Client: The target is a DUF1987 domain-containing protein: MSEDLKIDGTEDSPTIELNAERGEIVISGRSLPEDAFSFYAPVMNWISSYISSPKSESVFIFKLEYFNTASAKQIFKIVGMANDLSKTHKVSVKWYYDEGDRDMLSSGERFSKLTNLPFEYIQN

The starting nanobody is: QVQLVESGGSLVQPGGSLRLSCAASGRTSSLKSMGWFRQAPGKEREFVAAILLGYGLTNYADSAKGRFTLSRDNTKNTVYLQMNSLKPDDTAVYYCAALERYELRLRPEYYKYWGQGTQVTVSS

Structure prediction before any mutation:
């Protein structure tokens, strides 16, 4: 069982809150890290460890104000891992977007089309 | 119990470089995160940089990005802050801090262990 992982966000990097006991993966704020691969690597490692002994239900929560292309690639990998987990366990995605932010809503819809995950789109 | 000892603080000229060290002793296997804060006279203690010891992820305050590099040597239970292109505004007492959770926090109240500090003075 993974320990929790928490990273406070900055102007250019998101807040990360990964809770193994609750099966809850939260990524929020603004994602423009200079090196998205290195920033998200601990998140990827954590999720991989969590998936080896997961809770019966897991929820992935994205509350992003916006993200650049490099971050989008990392988010897609995370959604892919959630999709793989959903083949054996109950997994859902909550995708938040601001009123009028059609680009953010469309991004969530695009990720959803590439998976079998139930996405819930939640307007802030 | 964990003890943190900083070293490397000195007087340097603007544009110079300095490397700070923080050695941890005691029950160091419990440490999951270490970082640096600084306090200039009359100001609050502010975040400089921190590292998740197990993952190697670093995060930097905006004032440090591009100039400071935080690294670790797990075999010596030591973290290093390489400070380049130093400016008078970097003058402060630099404190090492540590936490027993995989958390990178920007506010000092989250950190459990503190060193006594090392003075960095940038002046011509």
């Amino acid at each position: 069982m993974s320990e929790d992982l928490k990273i406070d966000g900055t102007e250019d990097s998101p807040t990360i809150e990964l809770n193994a006991e609750r099966g809850e993966i939260v990524i929020s704020g603004r994602s423009l890290p200079e090196d998205a691969f290195s920033f998200y690597a601990p998140v990827m490692n954590w999720i991989s460890s969590y998936i080896s002994s997961p809770k019966s239900e897991s929820v992935f929560i994205f509350k992003l104000e916006y993200f650049n292309t490099a971050s989008a690639k990392q988010i897609f990998k995370i959604v892919g891992m959630a999709n793989d987990l959903s083949k054996t366990h109950k997994v859902s995605v909550k995708w938040y977007y601001d009123e009028g932010d059609r680009d953010m809503l469309s991004s969530g819809e695009r990720f959803s089309k590439l998976t079998n995950l139930p996405f819930e789109y939640i307007q802030n | 119990q964990v003890q943190l000892v900083e070293s490397g603080g000195s007087l340097v000229q603007p544009g110079g470089s300095l490397r700070l060290s923080c050695a941890a002793s005691g029950r160091t296997s419990s440490l999951k995160s270490m970082g640096w804060f600084r306090q200039a006279p009359g100001k609050e203690r502010e975040f400089v940089a921190a590292i998740l010891l197990g993952y190697g992820l670093t995060n930097y305050a905006d004032s440090a990005k591009g100039r400071f590099t935080l690294s670790r040597d797990n075999t010596k239970n030591t973290v290093y802050l390489q400070m380049n292109s130093l400016k008078p505004d970097d003058t402060a007492v630099y404190y090492c801090a540590a936490l027993e959770r995989y958390e990178l926090r920007l506010r000092p109240e989250y950190y459990k262990y503190w060193g006594q500090g090392t003075q960095v003075t940038v002046s011509s």

Consultant: All the structures and binding outcomes we discuss come from a model, and none is a measurement.

Client: Numbering each chain sequentially, the first round is R105N, in the binder's CDR3. How does it fare?

Consultant: It is computed to be strongly unfavorable, so the starting design remains our baseline. Binder R105 forms a salt bridge with target D8 and lies against both D8 and K6, despite sharing K6's positive charge. With asparagine, the model finds no reliable binding arrangement. A shorter, neutral side chain presumably gives up too much reach and attraction to D8.

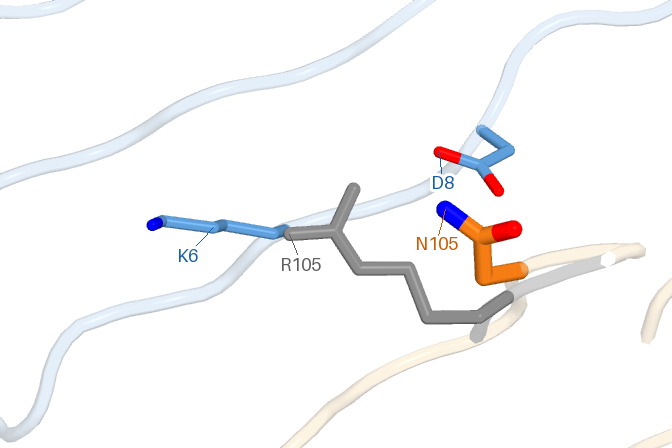
R105N overlaid on the baseline's pose near target K6 and D8, with the old side chain gray, the new one orange and target residues blue. Only one of the repeated predictions is pictured each time, with dashes for its possible hydrogen bonds; the description keeps to bonds found in a majority of the models.

Client: What about Y55N, in CDR2?

Consultant: That edit is computed to be highly unfavorable, and the baseline stands. Binder Y55 rests against P42 and N45 in a helical part of the target, whereas the variant cannot be placed with confidence. Aromatic rings often stack well on proline, and a small polar amide is probably a poor substitute for that broad face.

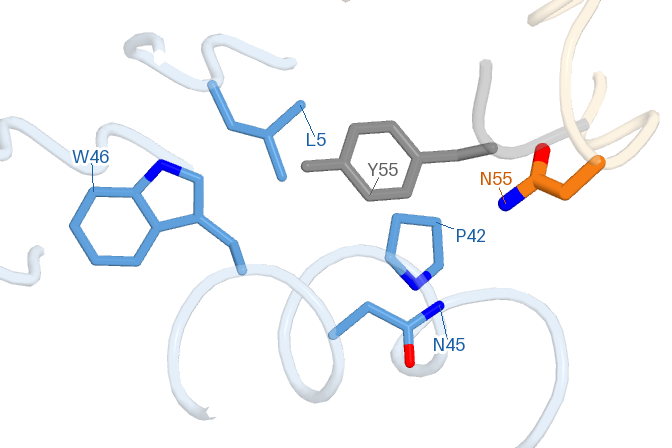
Y55N with target L5, P42, N45 and W46.

Client: How does Y102G do in CDR3?

Consultant: The computed effect is very unfavorable, so Y102 stays. This binder tyrosine touches target E3, and its backbone hydrogen-bonds to the backbone of K6, in a target strand. The glycine variant has no dependable pose. Glycine could in principle make the same bond, which suggests that the side chain matters, through packing or by limiting the loop's flexibility.

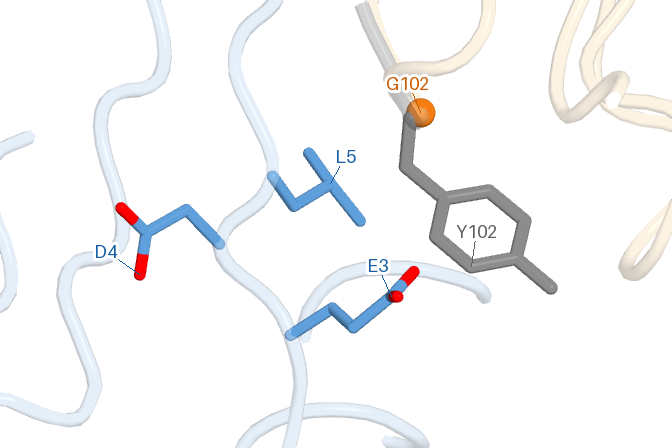
Y102G overlaid on the baseline's pose, with target E3, D4 and L5.

Client: And K32R, in CDR1?

Consultant: This is computed to be favorable, and R32 enters the baseline. The binder's lysine only grazes target E3, while arginine forms a salt bridge with it. Both are positive, so the gain likely comes from arginine's longer reach and broader charged group. The design improves even though three packing contacts disappear: binder Y55 with target N45, binder L57 with target F39, and binder R105 with target K6.

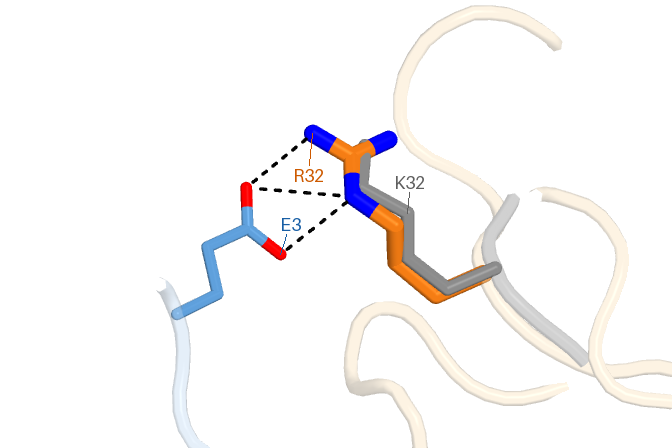
K32R with target E3.

Client: What does R101K do in CDR3?

Consultant: It is computed to be roughly neutral, and the baseline keeps R101. Neither arginine nor lysine makes a persistent contact with the target here. Since the charge is also preserved, the interface probably has little to respond to.

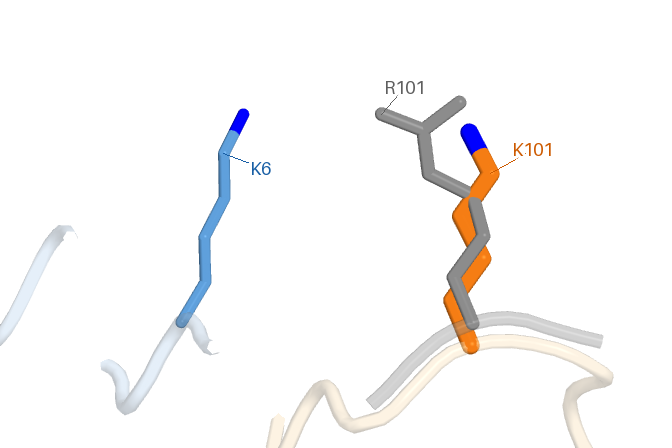
R101K with target K6.

Client: The next round pairs R105H with L106E in CDR3. What happens?

Consultant: Together they are computed to be strongly unfavorable, and neither is kept. Both original binder residues lie against target D8, with R105 supplying the salt bridge and L106 a hydrogen bond from its backbone. No trustworthy complex emerges for the variant. A mostly uncharged histidine and a negative glutamate plausibly suit that aspartate poorly, though their effects cannot be separated.

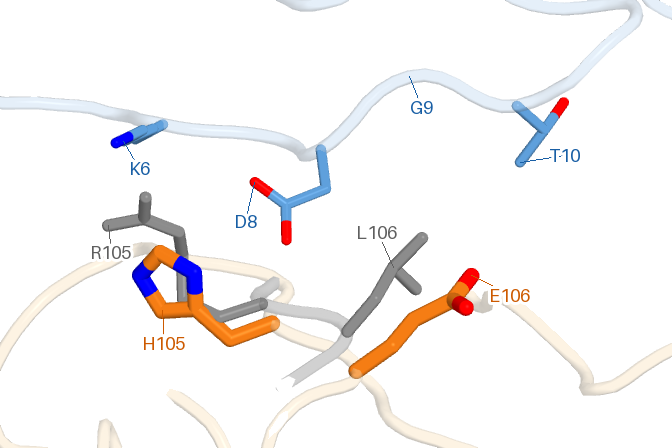
R105H and L106E with target K6, D8, G9 and T10.

Client: What is the result for L104E, also in CDR3?

Consultant: By a wide margin, it is computed to be unfavorable, leaving the baseline unchanged. Binder L104 makes backbone hydrogen bonds with the backbones of target K6 and D8, and nestles against target I7. The model cannot settle on a placement for the variant. A likely reason is the cost of pulling a charge out of water to sit beside a hydrophobic isoleucine.

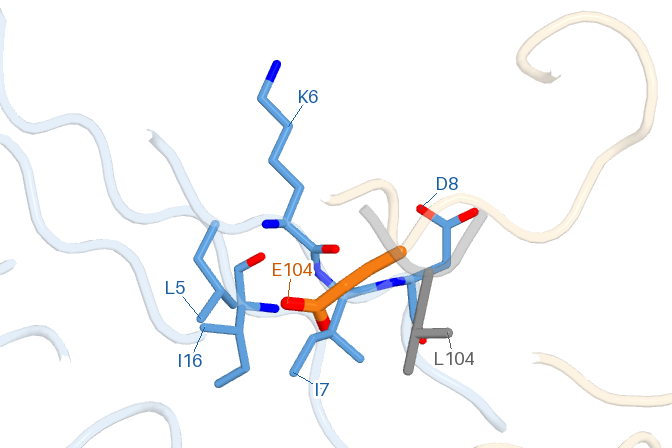
L104E overlaid on the baseline's pose, with target L5, K6, I7, D8 and I16.

Client: How about Y55F in CDR2?

Consultant: Y55F is computed to be favorable and joins R32 in the baseline. Before the edit, the binder's tyrosine touches target L5 and P42. Phenylalanine instead lies against A41, P42 and N45, all helical residues. Set beside Y55N, this suggests that the ring is useful and sits better without its hydroxyl.

Other contacts shift too. Binder L57 regains target F39, binder N59 hydrogen-bonds to the backbone of target D8, and the backbone of binder Y102 bonds to target E3. Meanwhile, binder L52 loses target L5 and I7, and binder L57 also leaves I7. The benefit may reflect this whole rearrangement.

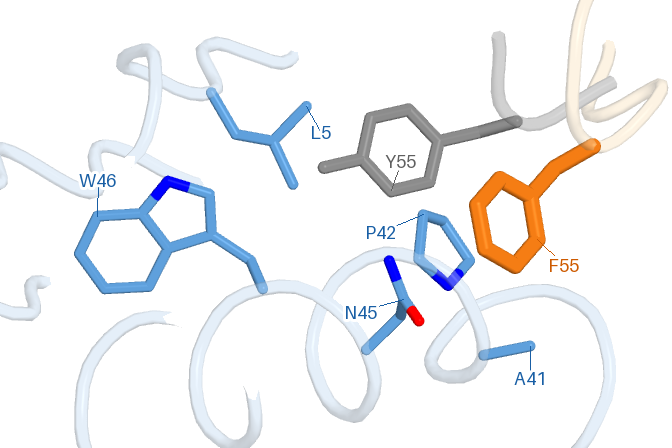
Y55F with target L5, A41, P42, N45 and W46.

Client: What comes of R32H in CDR1 together with L52F in CDR2?

Consultant: The pair is computed to be very unfavorable and is dropped. In the baseline, binder R32 has its salt bridge to target E3, and binder L52 leans on target P42. The variant's position is too uncertain to read contacts from. Histidine may forfeit the bridge and phenylalanine may crowd the proline, but either could be responsible.

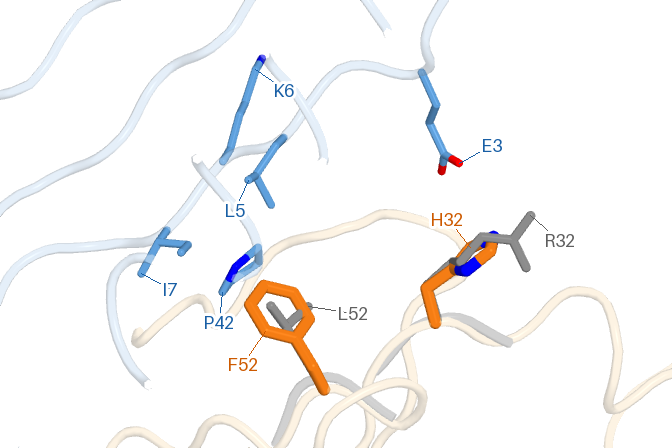
R32H and L52F overlaid on the baseline's pose, with target E3, L5, K6, I7 and P42.

Client: And R107S with P108A, both in CDR3?

Consultant: This round is computed to be favorable, so both edits carry forward. Binder residue 107 only brushes target D8, as arginine or as serine, and residue 108 has no lasting target contact in either form. The contacts do not explain the gain, and neither edit can be credited alone.

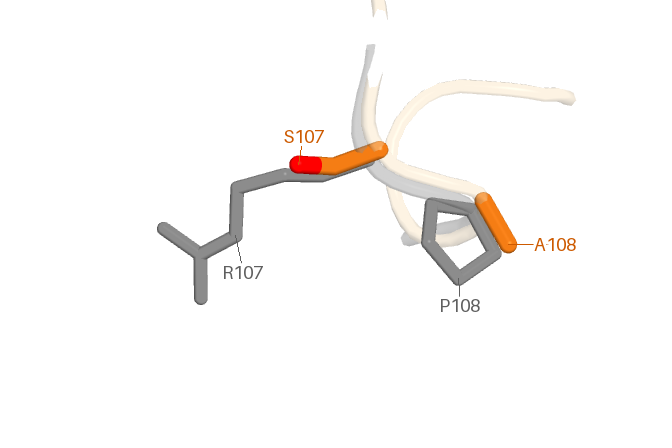
R107S and P108A, with no target residue near enough to draw.

Client: Where does L104R, in CDR3, come out?

Consultant: It is computed to be highly unfavorable, and L104 stays. The binder's leucine sits against target I7 and pairs its backbone with K6 and D8, but arginine yields no credible binding mode. With both charges faring badly here, I infer that this position needs a nonpolar side chain.

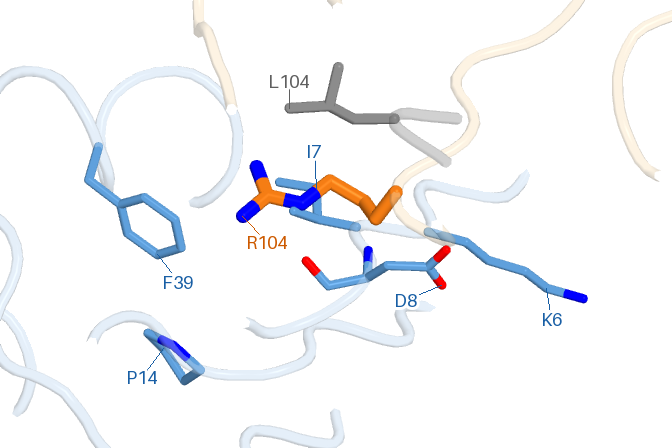
L104R overlaid on the baseline's pose, with target K6, I7, D8, P14 and F39.

Client: What about L52S and N59G together in CDR2?

Consultant: Their combined effect is computed to be strongly unfavorable, so the baseline holds. Binder L52 contacts target P42, and binder N59 hydrogen-bonds to the backbone of target D8. The edited binder has no well-defined placement. Serine offers less hydrophobic surface and glycine has no side chain to bond with, so either loss, or both, could account for it.

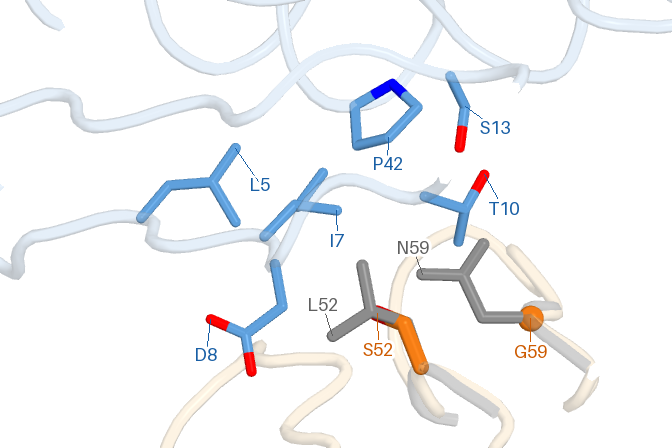
L52S and N59G overlaid on the baseline's pose, with target L5, I7, D8, T10, S13 and P42.

Client: How does R105E in CDR3 compare with the baseline?

Consultant: Reversing that charge is computed to be very unfavorable, and R105 is retained. The binder's arginine bridges to target D8 and touches target K6, while the glutamate variant cannot be positioned reliably. Glutamate might attract K6, but it would repel D8. Along with R105N, this points to D8 as the more important partner.

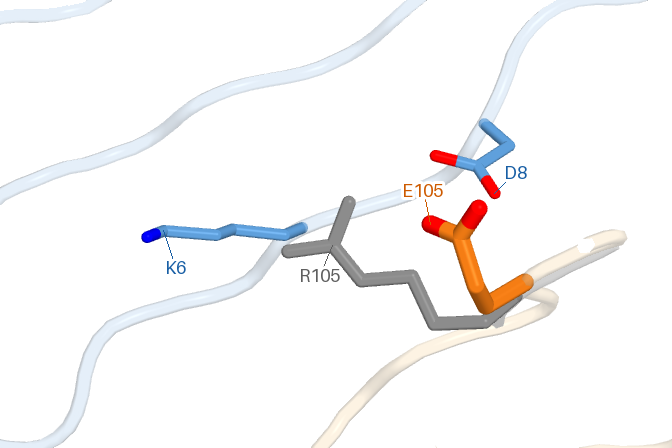
R105E overlaid on the baseline's pose, with target K6 and D8.

Client: What happens with F55M in CDR2 plus E103D in CDR3?

Consultant: The combination is computed to be sharply unfavorable, and neither edit is adopted. Binder F55 covers target A41, P42 and N45, and binder E103 lies along target K6. No convincing pose remains afterward. Methionine is hydrophobic but has no ring, and aspartate is negative but shorter, so shape or reach may matter at one or both positions.

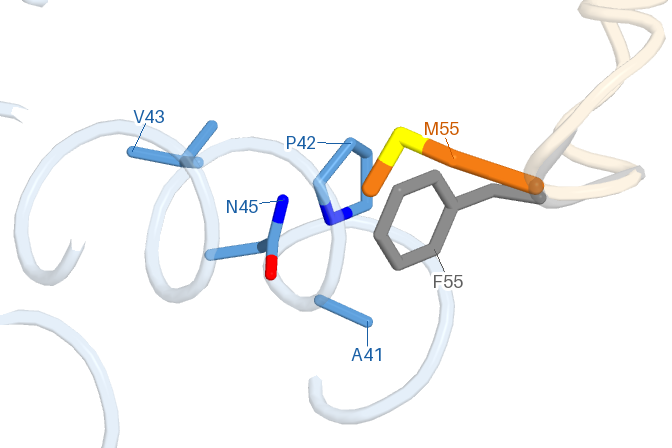
F55M with target A41, P42, V43 and N45.

Client: And R32H in CDR1 with L104F in CDR3?

Consultant: These are computed to be strongly unfavorable, so the baseline is unchanged. Binder R32 pairs with target E3, while binder L104 touches target I7 and bonds to the backbone on either side. The model is unsure where the variant sits. R32H also appears in an earlier unfavorable pair and could explain both results, so this round cannot show whether phenylalanine alone is tolerated at 104.

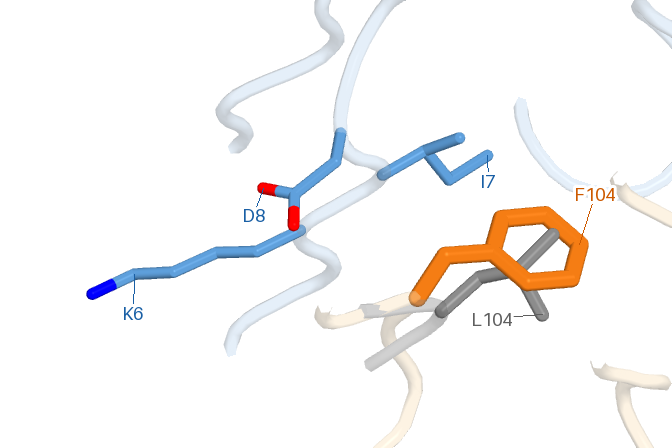
L104F overlaid on the baseline's pose, with target K6, I7 and D8.

Client: What does K112D do in CDR3?

Consultant: It is computed to be favorable and becomes part of the baseline. Neither lysine nor aspartate consistently touches the target from this binder position, so the contacts leave the improvement unexplained.

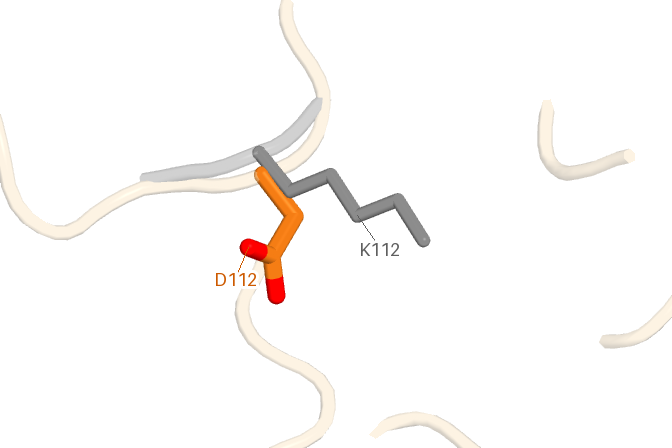
K112D, with no target residue near enough to draw.

Client: Which design is best overall?

Consultant: The one carrying K32R, Y55F, R107S, P108A and K112D. It is computed to be far more favorable than the start, with a confidently predicted interface.

Its sequence is: QVQLVESGGSLVQPGGSLRLSCAASGRTSSLRSMGWFRQAPGKEREFVAAILLGFGLTNYADSAKGRFTLSRDNTKNTVYLQMNSLKPDDTAVYYCAALERYELRLSAEYYDYWGQGTQVTVSS

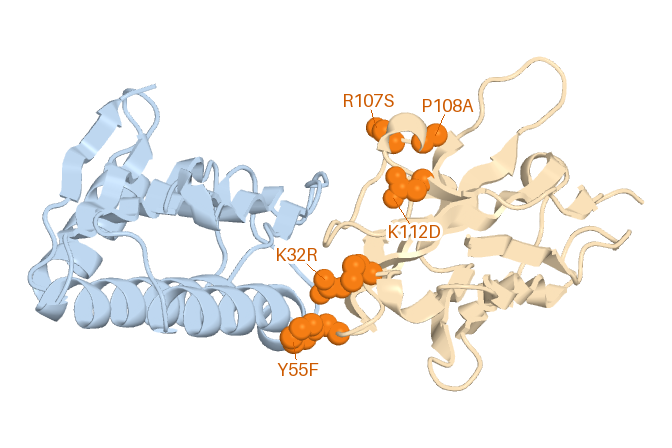
The whole final complex, with the target pale blue, the binder pale orange and side chains that differ from the start as orange spheres.

Client: So what does this target want from a binder?

Consultant: The predictions favor a CDR3 that runs along the target's strand from L5 to I7 and on to D8, held by backbone hydrogen bonds from binder Y102, L104 and L106. They prefer tyrosine over glycine at 102, and a nonpolar leucine at 104 beside target I7. They also favor arginines at binder 32 and 105, reaching target E3 and D8. Framework K65 on the binder adds a salt bridge to target D12, though no edit tests it.

On the helical patch, the preference is for hydrophobic packing, with the binder's F55 ring over target A41, P42 and N45. Binder L52 and L57 support it against target P42 and F39, and binder N59 bonds to the backbone of target D8, although no edit isolates these roles. The binder's S107 and A108, as a pair, and its D112 are favored for reasons the contacts do not reveal.

For predicted binding, avoid a charge at binder 104, loss of the positive charge at 105, glycine at 102 and a small polar residue at 55.